Designing a nanobody against YhbY

The target is the ribosome assembly RNA-binding protein YhbY from Gammaproteobacteria.

Target sequence: MELSERQKRYLRALGHRLQPVVRLGAAGASEAVVQELDRALAHHELLKVKVRAADRRQRDALLARLCEATGAALVLRIGHTALLYRPRPEDPRIKLPPP

Starting nanobody binder, numbered sequentially along its chain: QVQLQESGGGLVQPGGSLRLSCAASGSVDGIGSVGWYRQDPGKGRELVALITSSGDTYYAGSVKGRFTISRDNAKNTVYLEMSSLKPEDTAVYYCNALVRVSPRKRRFFWGQGTQVTVSS

Co-folded model of the target and the binder:
Amino acid sequence: MELSERQKRYLRALGHRLQPVVRLGAAGASEAVVQELDRALAHHELLKVKVRAADRRQRDALLARLCEATGAALVLRIGHTALLYRPRPEDPRIKLPPP
Amino acid sequence: QVQLQESGGGLVQPGGSLRLSCAASGSVDGIGSVGWYRQDPGKGRELVALITSSGDTYYAGSVKGRFTISRDNAKNTVYLEMSSLKPEDTAVYYCNALVRVSPRKRRFFWGQGTQVTVSS
Repeated sequence: MELSERQKRYLRALGHRLQPVVRLGAAGASEAVVQELDRALAHHELLKVKVRAADRRQRDALLARLCEATGAALVLRIGHTALLYRPRPEDPRIKLPPP
Repeated sequence: QVQLQESGGGLVQPGGSLRLSCAASGSVDGIGSVGWYRQDPGKGRELVALITSSGDTYYAGSVKGRFTISRDNAKNTVYLEMSSLKPEDTAVYYCNALVRVSPRKRRFFWGQGTQVTVSS
């Protein structure tokens, strides 16, 4: 999904105080982790994940894989934490500003 | 309905080369990211190399500079070219692919594994 810079700024402000609700270990984006993330996104729409990775490149590759598997957008990445967004298909809880 | 077929493993001497293949068949609408993992007996699977749907790559530090991952989307196939092989590269190698099985549905699949043995 594509988000405008205005929409990304809005989501970053909403997500500023969130704590990570899903954690990835060294095994990466396993099916079980993707299912957990999928359920969390369906419930929260906007959430943080913590990615335990050996280096920055592994972290980025694992995040790209998670976003591809769940359809989530990567809103922001800070250190080992990433802010992900996936709206409900009908009647999203988070009301995005116009693009 | 989707199958991943790994091939190209075998026995090689130290310093040798192998090319692993992971081919997806069945009801495949496309392949997303693919990771090559390896597993020593009694241990968990370790990510060795990853290629994203856009072609970006990652390599574990232990194999960087010696392994190259690539993809051929027309054949739904991902390759791992391994060179300068060392005894510590001995493991069963598995591909794990995110496969698009319909326009809005993606699922992970594992191959059966292929043995790589590096020994004199």

All structures and binding changes here are computed predictions, not laboratory measurements.

Trial 1. Q: What happens when the starting binder takes G35L in CDR1, with L98F and F108L in CDR3? A: Predicted binding is reduced. Binder L35 gains packing against target R65, but binder L50 loses it, and position 98 leaves target E68. Where F108 covered target E31, V34, R65 and A69, the smaller leucine reaches only E31, a loss that may outweigh the gain. The starting design stays.

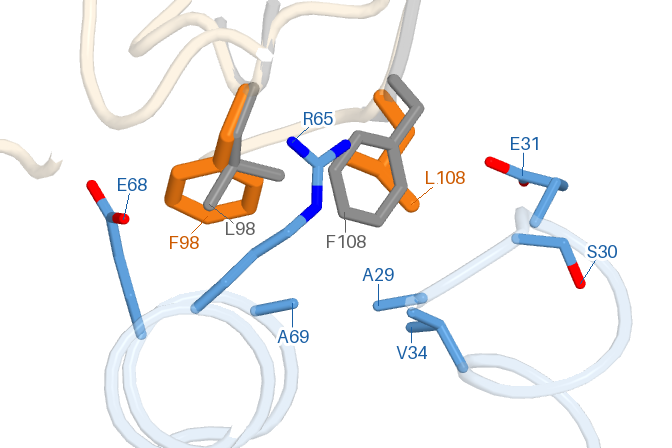
F108L and L98F near target E31, V34, R65 and A69, with old side chains gray, new ones orange and target residues blue. In every panel, a dashed line is a polar contact in that particular model; the text goes by what most predictions agree on, which may be fewer bonds.

Trial 2. Q: What about T52L in CDR2, with L98Y and R107S in CDR3? A: This set is expected to enhance affinity. Binder T52 only grazed target A64, whereas leucine rests against target A64 and E68. Serine 107 hydrogen-bonds to target E31, where arginine had no steady partner, and tyrosine 98 keeps target A69 but leaves E68. Added nonpolar packing and a short hydrogen-bond donor plausibly help, and all three substitutions are carried forward.

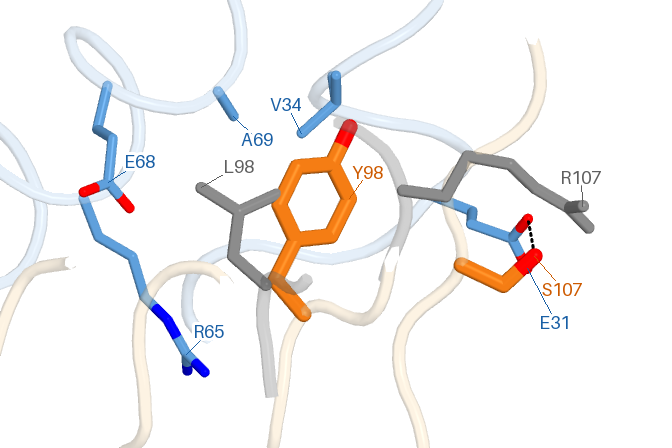
L98Y and R107S beside target E31, E68 and A69.

Trial 3. Q: How does the binder fare with L52Q in CDR2, plus N96L and Y98V in CDR3? A: The modelled interaction gets much weaker, and the binder cannot be placed reliably. Binder N96 had hydrogen-bonded to target R65, which a leucine side chain cannot do. Packing by binder L52 and Y98 may suffer too. The trial 2 design stays.

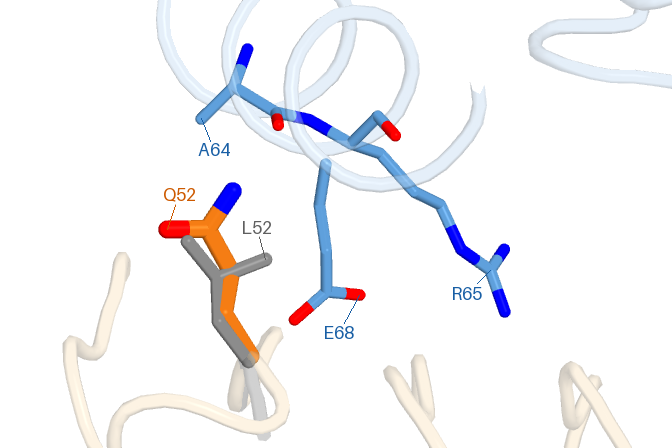
L52Q, laid onto the earlier pose, near target A64, R65 and E68.

Trial 4. Q: Suppose L52T and S107R restore two starting residues, while S53K changes CDR2? A: The predicted effect is strongly negative. Position 52 gives up its packing on target A64 and E68, and position 107 its hydrogen bond to target E31. Lysine 53 might seem a natural partner for acidic target E68, yet it scarcely reaches it, and serine's hydrogen bonds vanish. Nothing is kept.

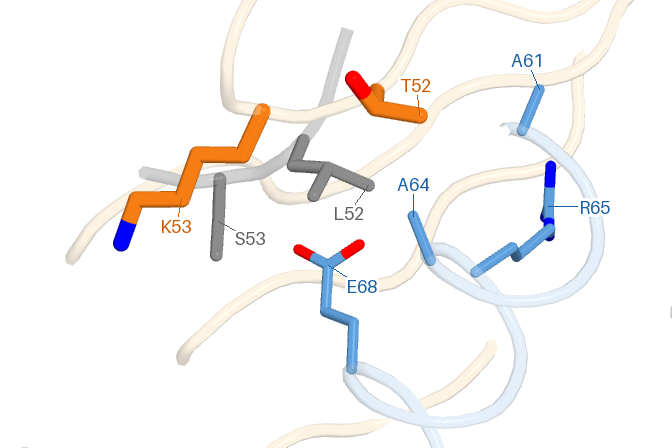
L52T and S53K beside target A64, R65 and E68.

Trial 5. Q: What follows from V34Q in the binder's CDR1, with L50W and Y58L in CDR2? A: Predicted binding is greatly reduced. No trustworthy complex emerges, so the cause is uncertain. Binder L50 and Y58 had lain along the target helix around A61, where tryptophan may be too bulky at 50 and leucine too small at 58. The set is dropped.

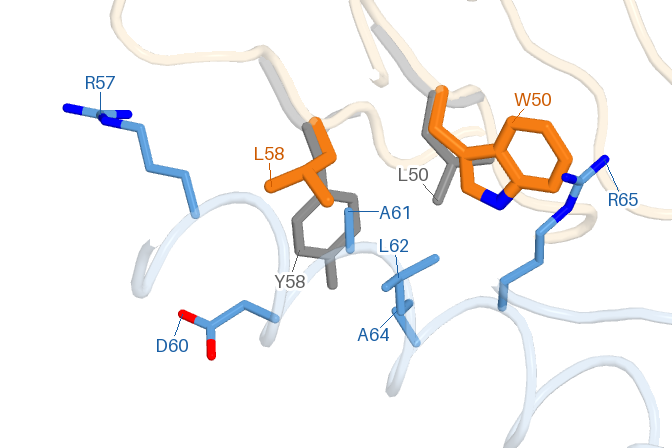
Y58L and L50W, overlaid on the earlier pose, near target D60, A61, A64 and R65.

Trial 6. Q: And S33D in CDR1, with N96P and Y98L in CDR3? A: These are predicted to be severely damaging, leaving the binding position unresolved. Binder S33 and N96 both hydrogen-bonded to target R65, and S33 also to target E68. Aspartate could be repelled by that glutamate, while proline lacks a polar side chain and may distort the backbone. All are discarded.

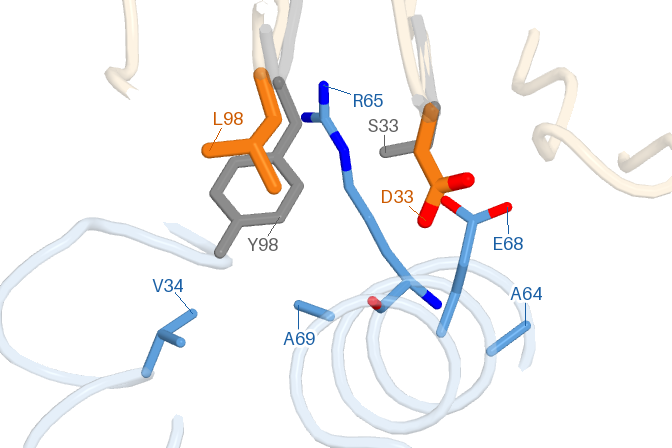
S33D and Y98L, placed on the earlier pose, near target R65, E68 and A69.

Trial 7. Q: What do Y58I in CDR2 and N96D and S107H in CDR3 do together? A: They are expected to reduce affinity sharply, even though binder D96 forms a salt bridge with target R65. That bridge replaces asparagine's hydrogen bonds, isoleucine 58 trades target D60 and A64 for Q58, and histidine 107 loses target E31. One charge pair apparently cannot offset the rest, and the set is rejected.

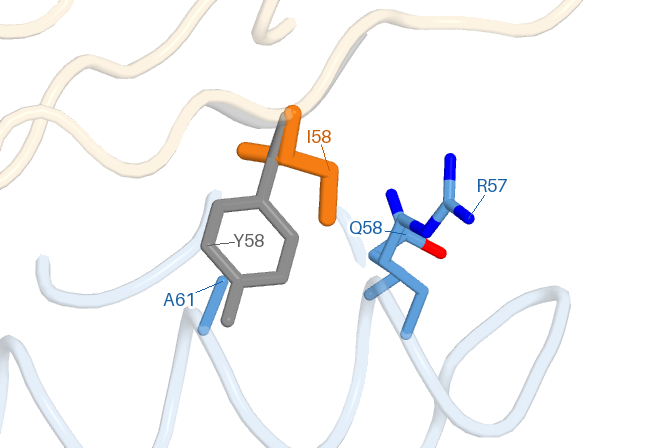
Y58I near target R57, Q58 and A61, with the old binder laid onto the new pose.

Trial 8. Q: How about one substitution in each CDR: G35H, Y58L and Y98F? A: The modelled interaction becomes far weaker, with no dependable arrangement to inspect. Histidine may crowd target R65, which binder G35 only brushed, and leucine removes the ring that covered target D60, A61 and A64. Trial 2 still supplies the best design so far.

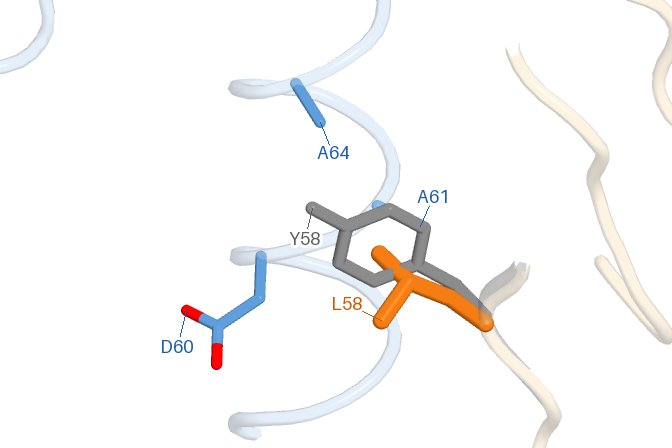
Y58L, superimposed on the earlier pose, beside target D60, A61 and A64.

Trial 9. Q: What if CDR3 alone changes, through V99N, R106F and F108E? A: Predicted binding is improved. Glutamate 108 surrenders phenylalanine's broad packing, but the new ring at 106 settles against target E31 and V34. Binder Y98 now hydrogen-bonds to the target A29 backbone and leans on target R65, while binder R100 bonds to the target A69 backbone. Position 99 has no steady contact before or after. The loop seems to sit better as a whole, and all three substitutions are kept.

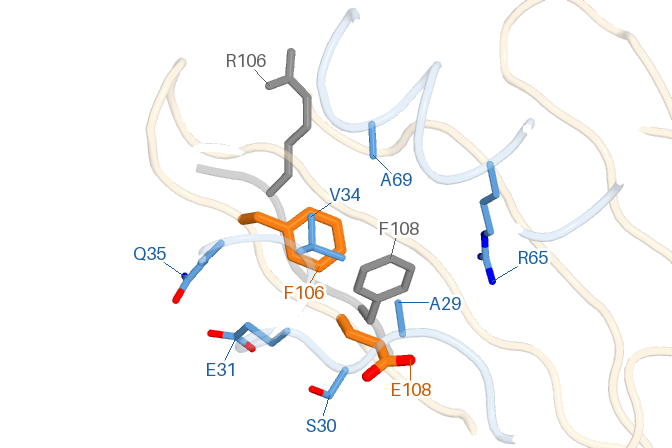
F108E and R106F near target A29, S30, E31 and V34.

Trial 10. Q: Where do S33L, S53Y, Y58F and R100G, spread over all three CDRs, lead? A: The predicted effect is heavily negative, and the binder's placement becomes uncertain. Binder S33, S53 and R100 had hydrogen-bonded to target R65, E68 and A69 respectively. Disturbing so much polar contact along one helix is a plausible cause. The trial 9 design stays.

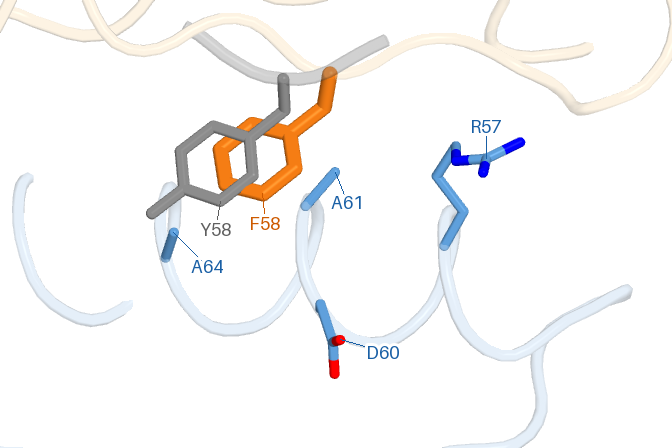
Y58F beside target R57, D60, A61 and A64.

Trial 11. Q: What comes of L50E, S53A and Y58R, all in CDR2? A: They are predicted to be very damaging, and no convincing complex forms. Charges replace the binder side chains that covered target A61, probably a poor match for its nonpolar methyl group. Alanine also removes the hydroxyl that bonded to target E68. None is retained.

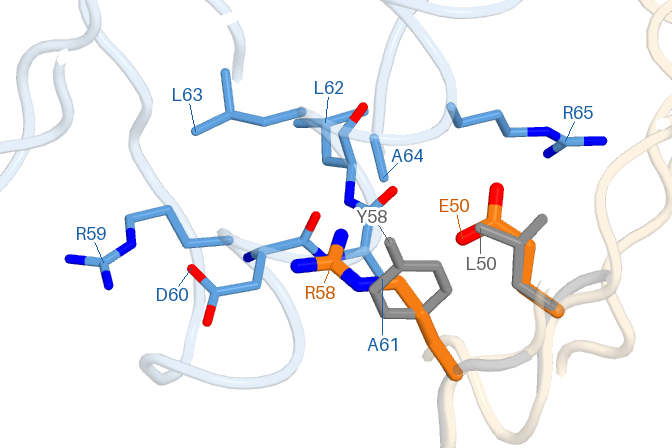
Y58R and L50E, laid onto the earlier pose, near target D60, A61, A64 and R65.

Trial 12. Q: How does CDR3 respond to Y98R, R100H and F106H? A: Predicted binding falls steeply, and the binder adopts a different pose. Arginine 98 forms a salt bridge with target D38 but sits near the like charge of target R86, and tyrosine's backbone bond to target A29 is gone. Neither histidine holds a steady contact. The new charge pair seems a poor exchange, and the set is dropped.

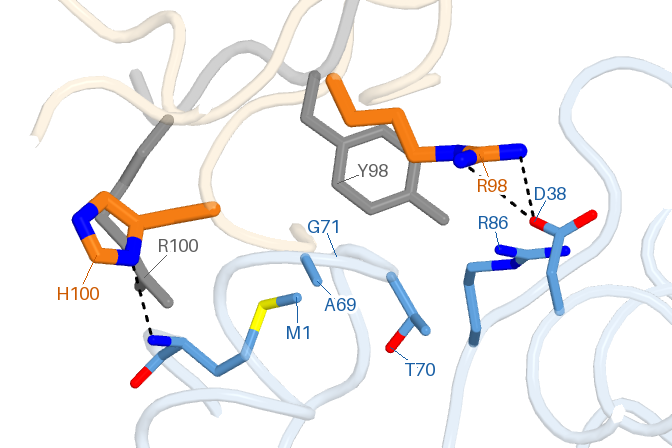
Y98R and R100H near target D38, A69 and R86, with the old binder laid onto the new pose.

Trial 13. Q: What is the effect of Y59F in CDR2, with Y98V, R104I and S107P in CDR3? A: The modelled interaction gets much weaker. Proline 107 adds packing on target E31 and V34, but binder positions 98 and 100 lose their bonds to the target backbone, and 104 loses its salt bridge to target D38. Position 59 stays marginal. Packing apparently does not replace these polar links, so nothing carries forward.

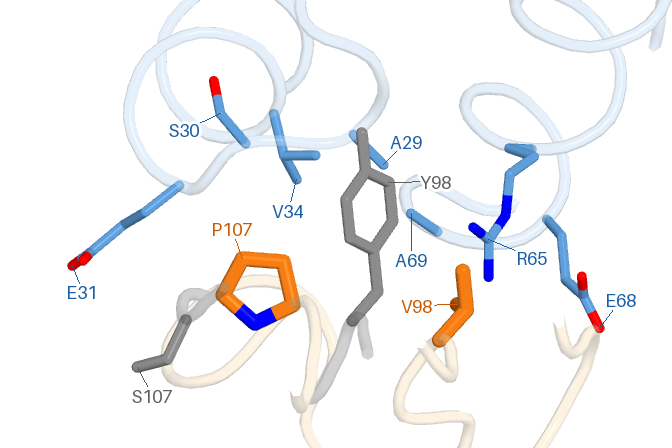
Y98V and S107P near target A29, E31, V34 and A69.

Trial 14. Q: Suppose CDR2 takes L50P and Y58W, and CDR3 takes Y98F? A: This is expected to reduce affinity greatly, and the docking is too uncertain to interpret. Proline may disrupt the binder strand facing target A61 and R65, tryptophan may not fit tyrosine's space, and phenylalanine lacks the hydroxyl that bonded to target A29. The set is discarded.

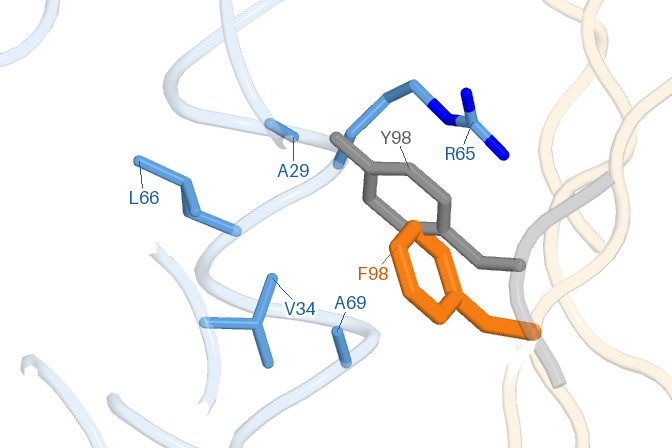
Y98F among target A29, V34, R65 and A69.

Trial 15. Q: What about S54N in CDR2, with N96Y and R104H in CDR3? A: The predicted effect is strongly negative, with no reliable binding geometry. Tyrosine may be too large where binder N96 met target R65, and mostly neutral histidine is unlikely to keep arginine's salt bridge to target D38. Binder S54's backbone hydrogen bond with target E68 may also be disturbed. None is kept.

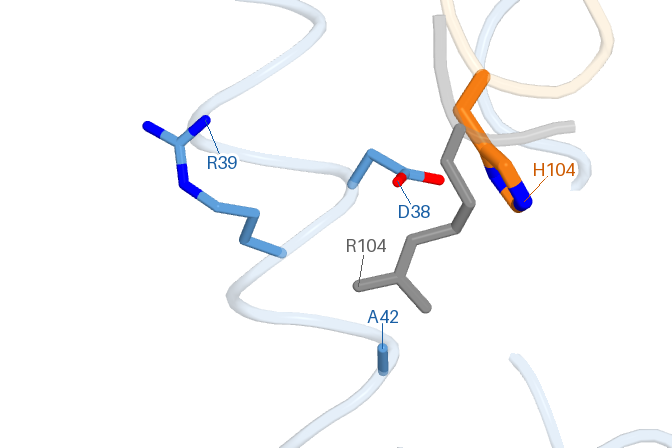
R104H beside target D38, R39 and A42.

Trial 16. Q: How do L50Q and S53Y in CDR2 combine with S107R in CDR3? A: Predicted binding is reduced. Glutamine 50 keeps its packing and adds a bond to the target A61 backbone, while position 107 remains peripheral. However, position 53 retains only its backbone bond with target E68, and the binder's framework Y37 loses its bond to target R65. These losses may tip the balance, and the set is dropped.

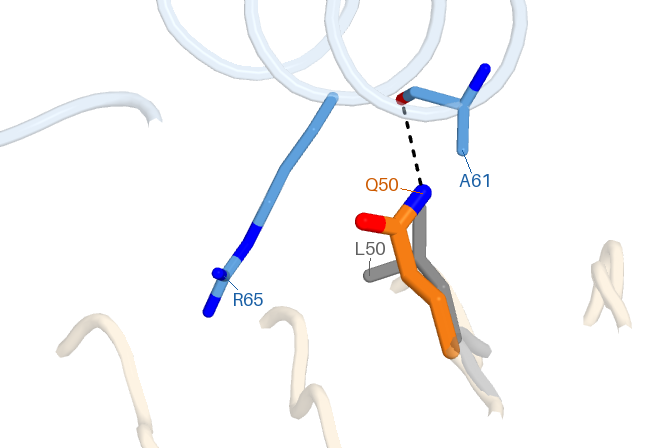
L50Q beside target A61 and R65.

Trial 17. Q: What results from S33Q, S53R and Y98F, one per CDR? A: The combination is predicted to be damaging. Glutamine 33 still bonds to target R65 and E68, but arginine 53 keeps only the backbone bond with target E68. Phenylalanine 98 packs widely yet cannot hydrogen-bond to target A29, and binder R104 loses target D38. The missing polar links may be responsible. The best design so far is still that of trial 9.

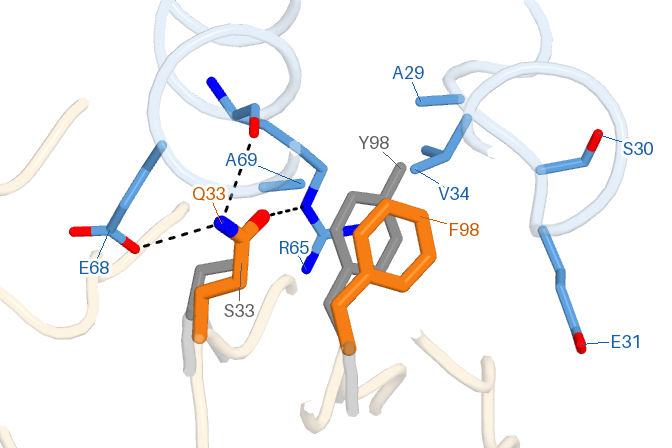
Y98F and S33Q near target A29, V34, R65 and E68.

Trial 18. Q: And L50V, S53R and Y59N in CDR2, with K105I in CDR3? A: These are predicted to be advantageous, though their own contacts do not explain why. Valine 50 keeps target R65 but leaves A61, arginine 53 keeps only the backbone bond with target E68, and positions 59 and 105 touch little or nothing. Binder R104 also loses target D38. Elsewhere, the binder's framework R45 gains a backbone bond to target A27 and its A60 meets target Q58, suggesting a favorable resettling. All four substitutions are carried forward.

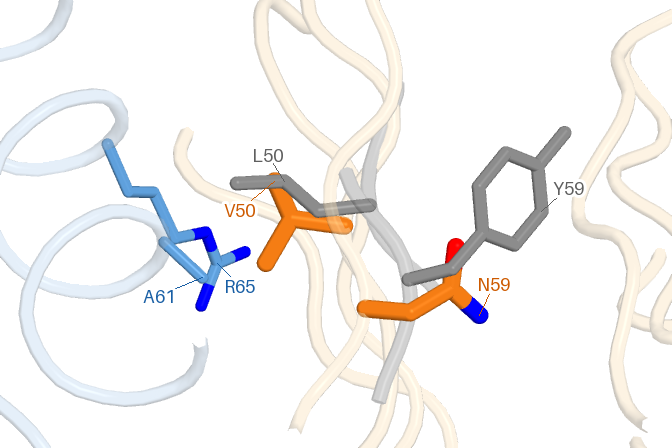
L50V and Y59N, shown with target A61 and R65.

Trial 19. Q: What happens with L52M in CDR2, plus Y98L and F106Y in CDR3? A: The modelled interaction becomes far weaker. Methionine 52 adds contact with target R65, and binder R104 regains its salt bridge to target D38. But leucine 98 cannot bond to target A29, tyrosine 106 loses target E31, V34 and Q35, and binder Y37 releases target A27 and R65. A loosened hold by CDR3 and the framework is the likely cost, and the set is rejected.

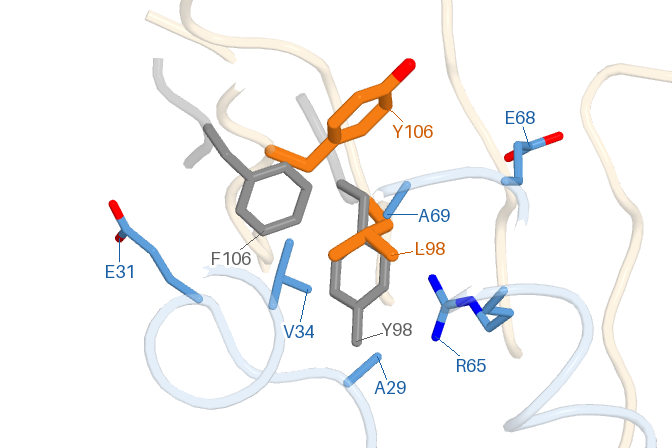
Y98L and F106Y near target A29, E31, V34 and A69.

The best design overall comes from trial 18, and its predicted binding is far better than that of the start, with a confidently modelled interface. It carries L50V, T52L, S53R, Y59N, L98Y, V99N, K105I, R106F, R107S and F108E.

Final sequence: QVQLQESGGGLVQPGGSLRLSCAASGSVDGIGSVGWYRQDPGKGRELVAVILRSGDTYNAGSVKGRFTISRDNAKNTVYLEMSSLKPEDTAVYYCNAYNRVSPRIFSEFWGQGTQVTVSS

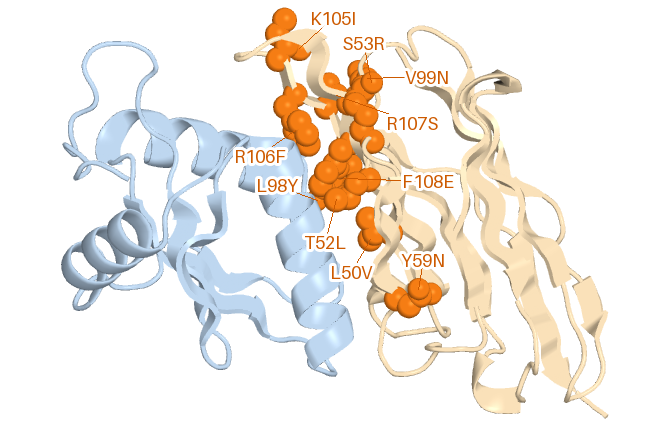
The whole final complex, with the target pale blue, the binder pale orange and side chains that differ from the start as orange spheres.

What does this target want from a binder? Substitutions always came in groups, so preferences at single positions are inferences. The predictions favor surrounding target R65 with neutral hydrogen-bonding partners: binder S33, Y37 and N96. Along the same helix they favor nonpolar and aromatic cover, with valine or leucine at binder position 50, leucine at 52, and tyrosine at 58 over target A61 and A64. Binder position 53 holds a backbone bond with target E68 as either serine or arginine.

In CDR3, the predictions favor tyrosine at 98, which both packs on target R65 and A69 and bonds to the target A29 backbone. They also favor phenylalanine at 106 against target E31, V34 and A69, and arginine at 100, which reaches target D38 and the A69 backbone. Binder E108 adds hydrogen bonds with target E31, while the binder's framework R45 and L47 pair with the backbone of target A27 and A26.

The predictions disfavor every tested set that replaces binder S33, L52, Y58, N96 or Y98, as well as those placing glutamate, proline or tryptophan at position 50. They also argue against buying a salt bridge at the cost of established hydrogen bonds and close packing.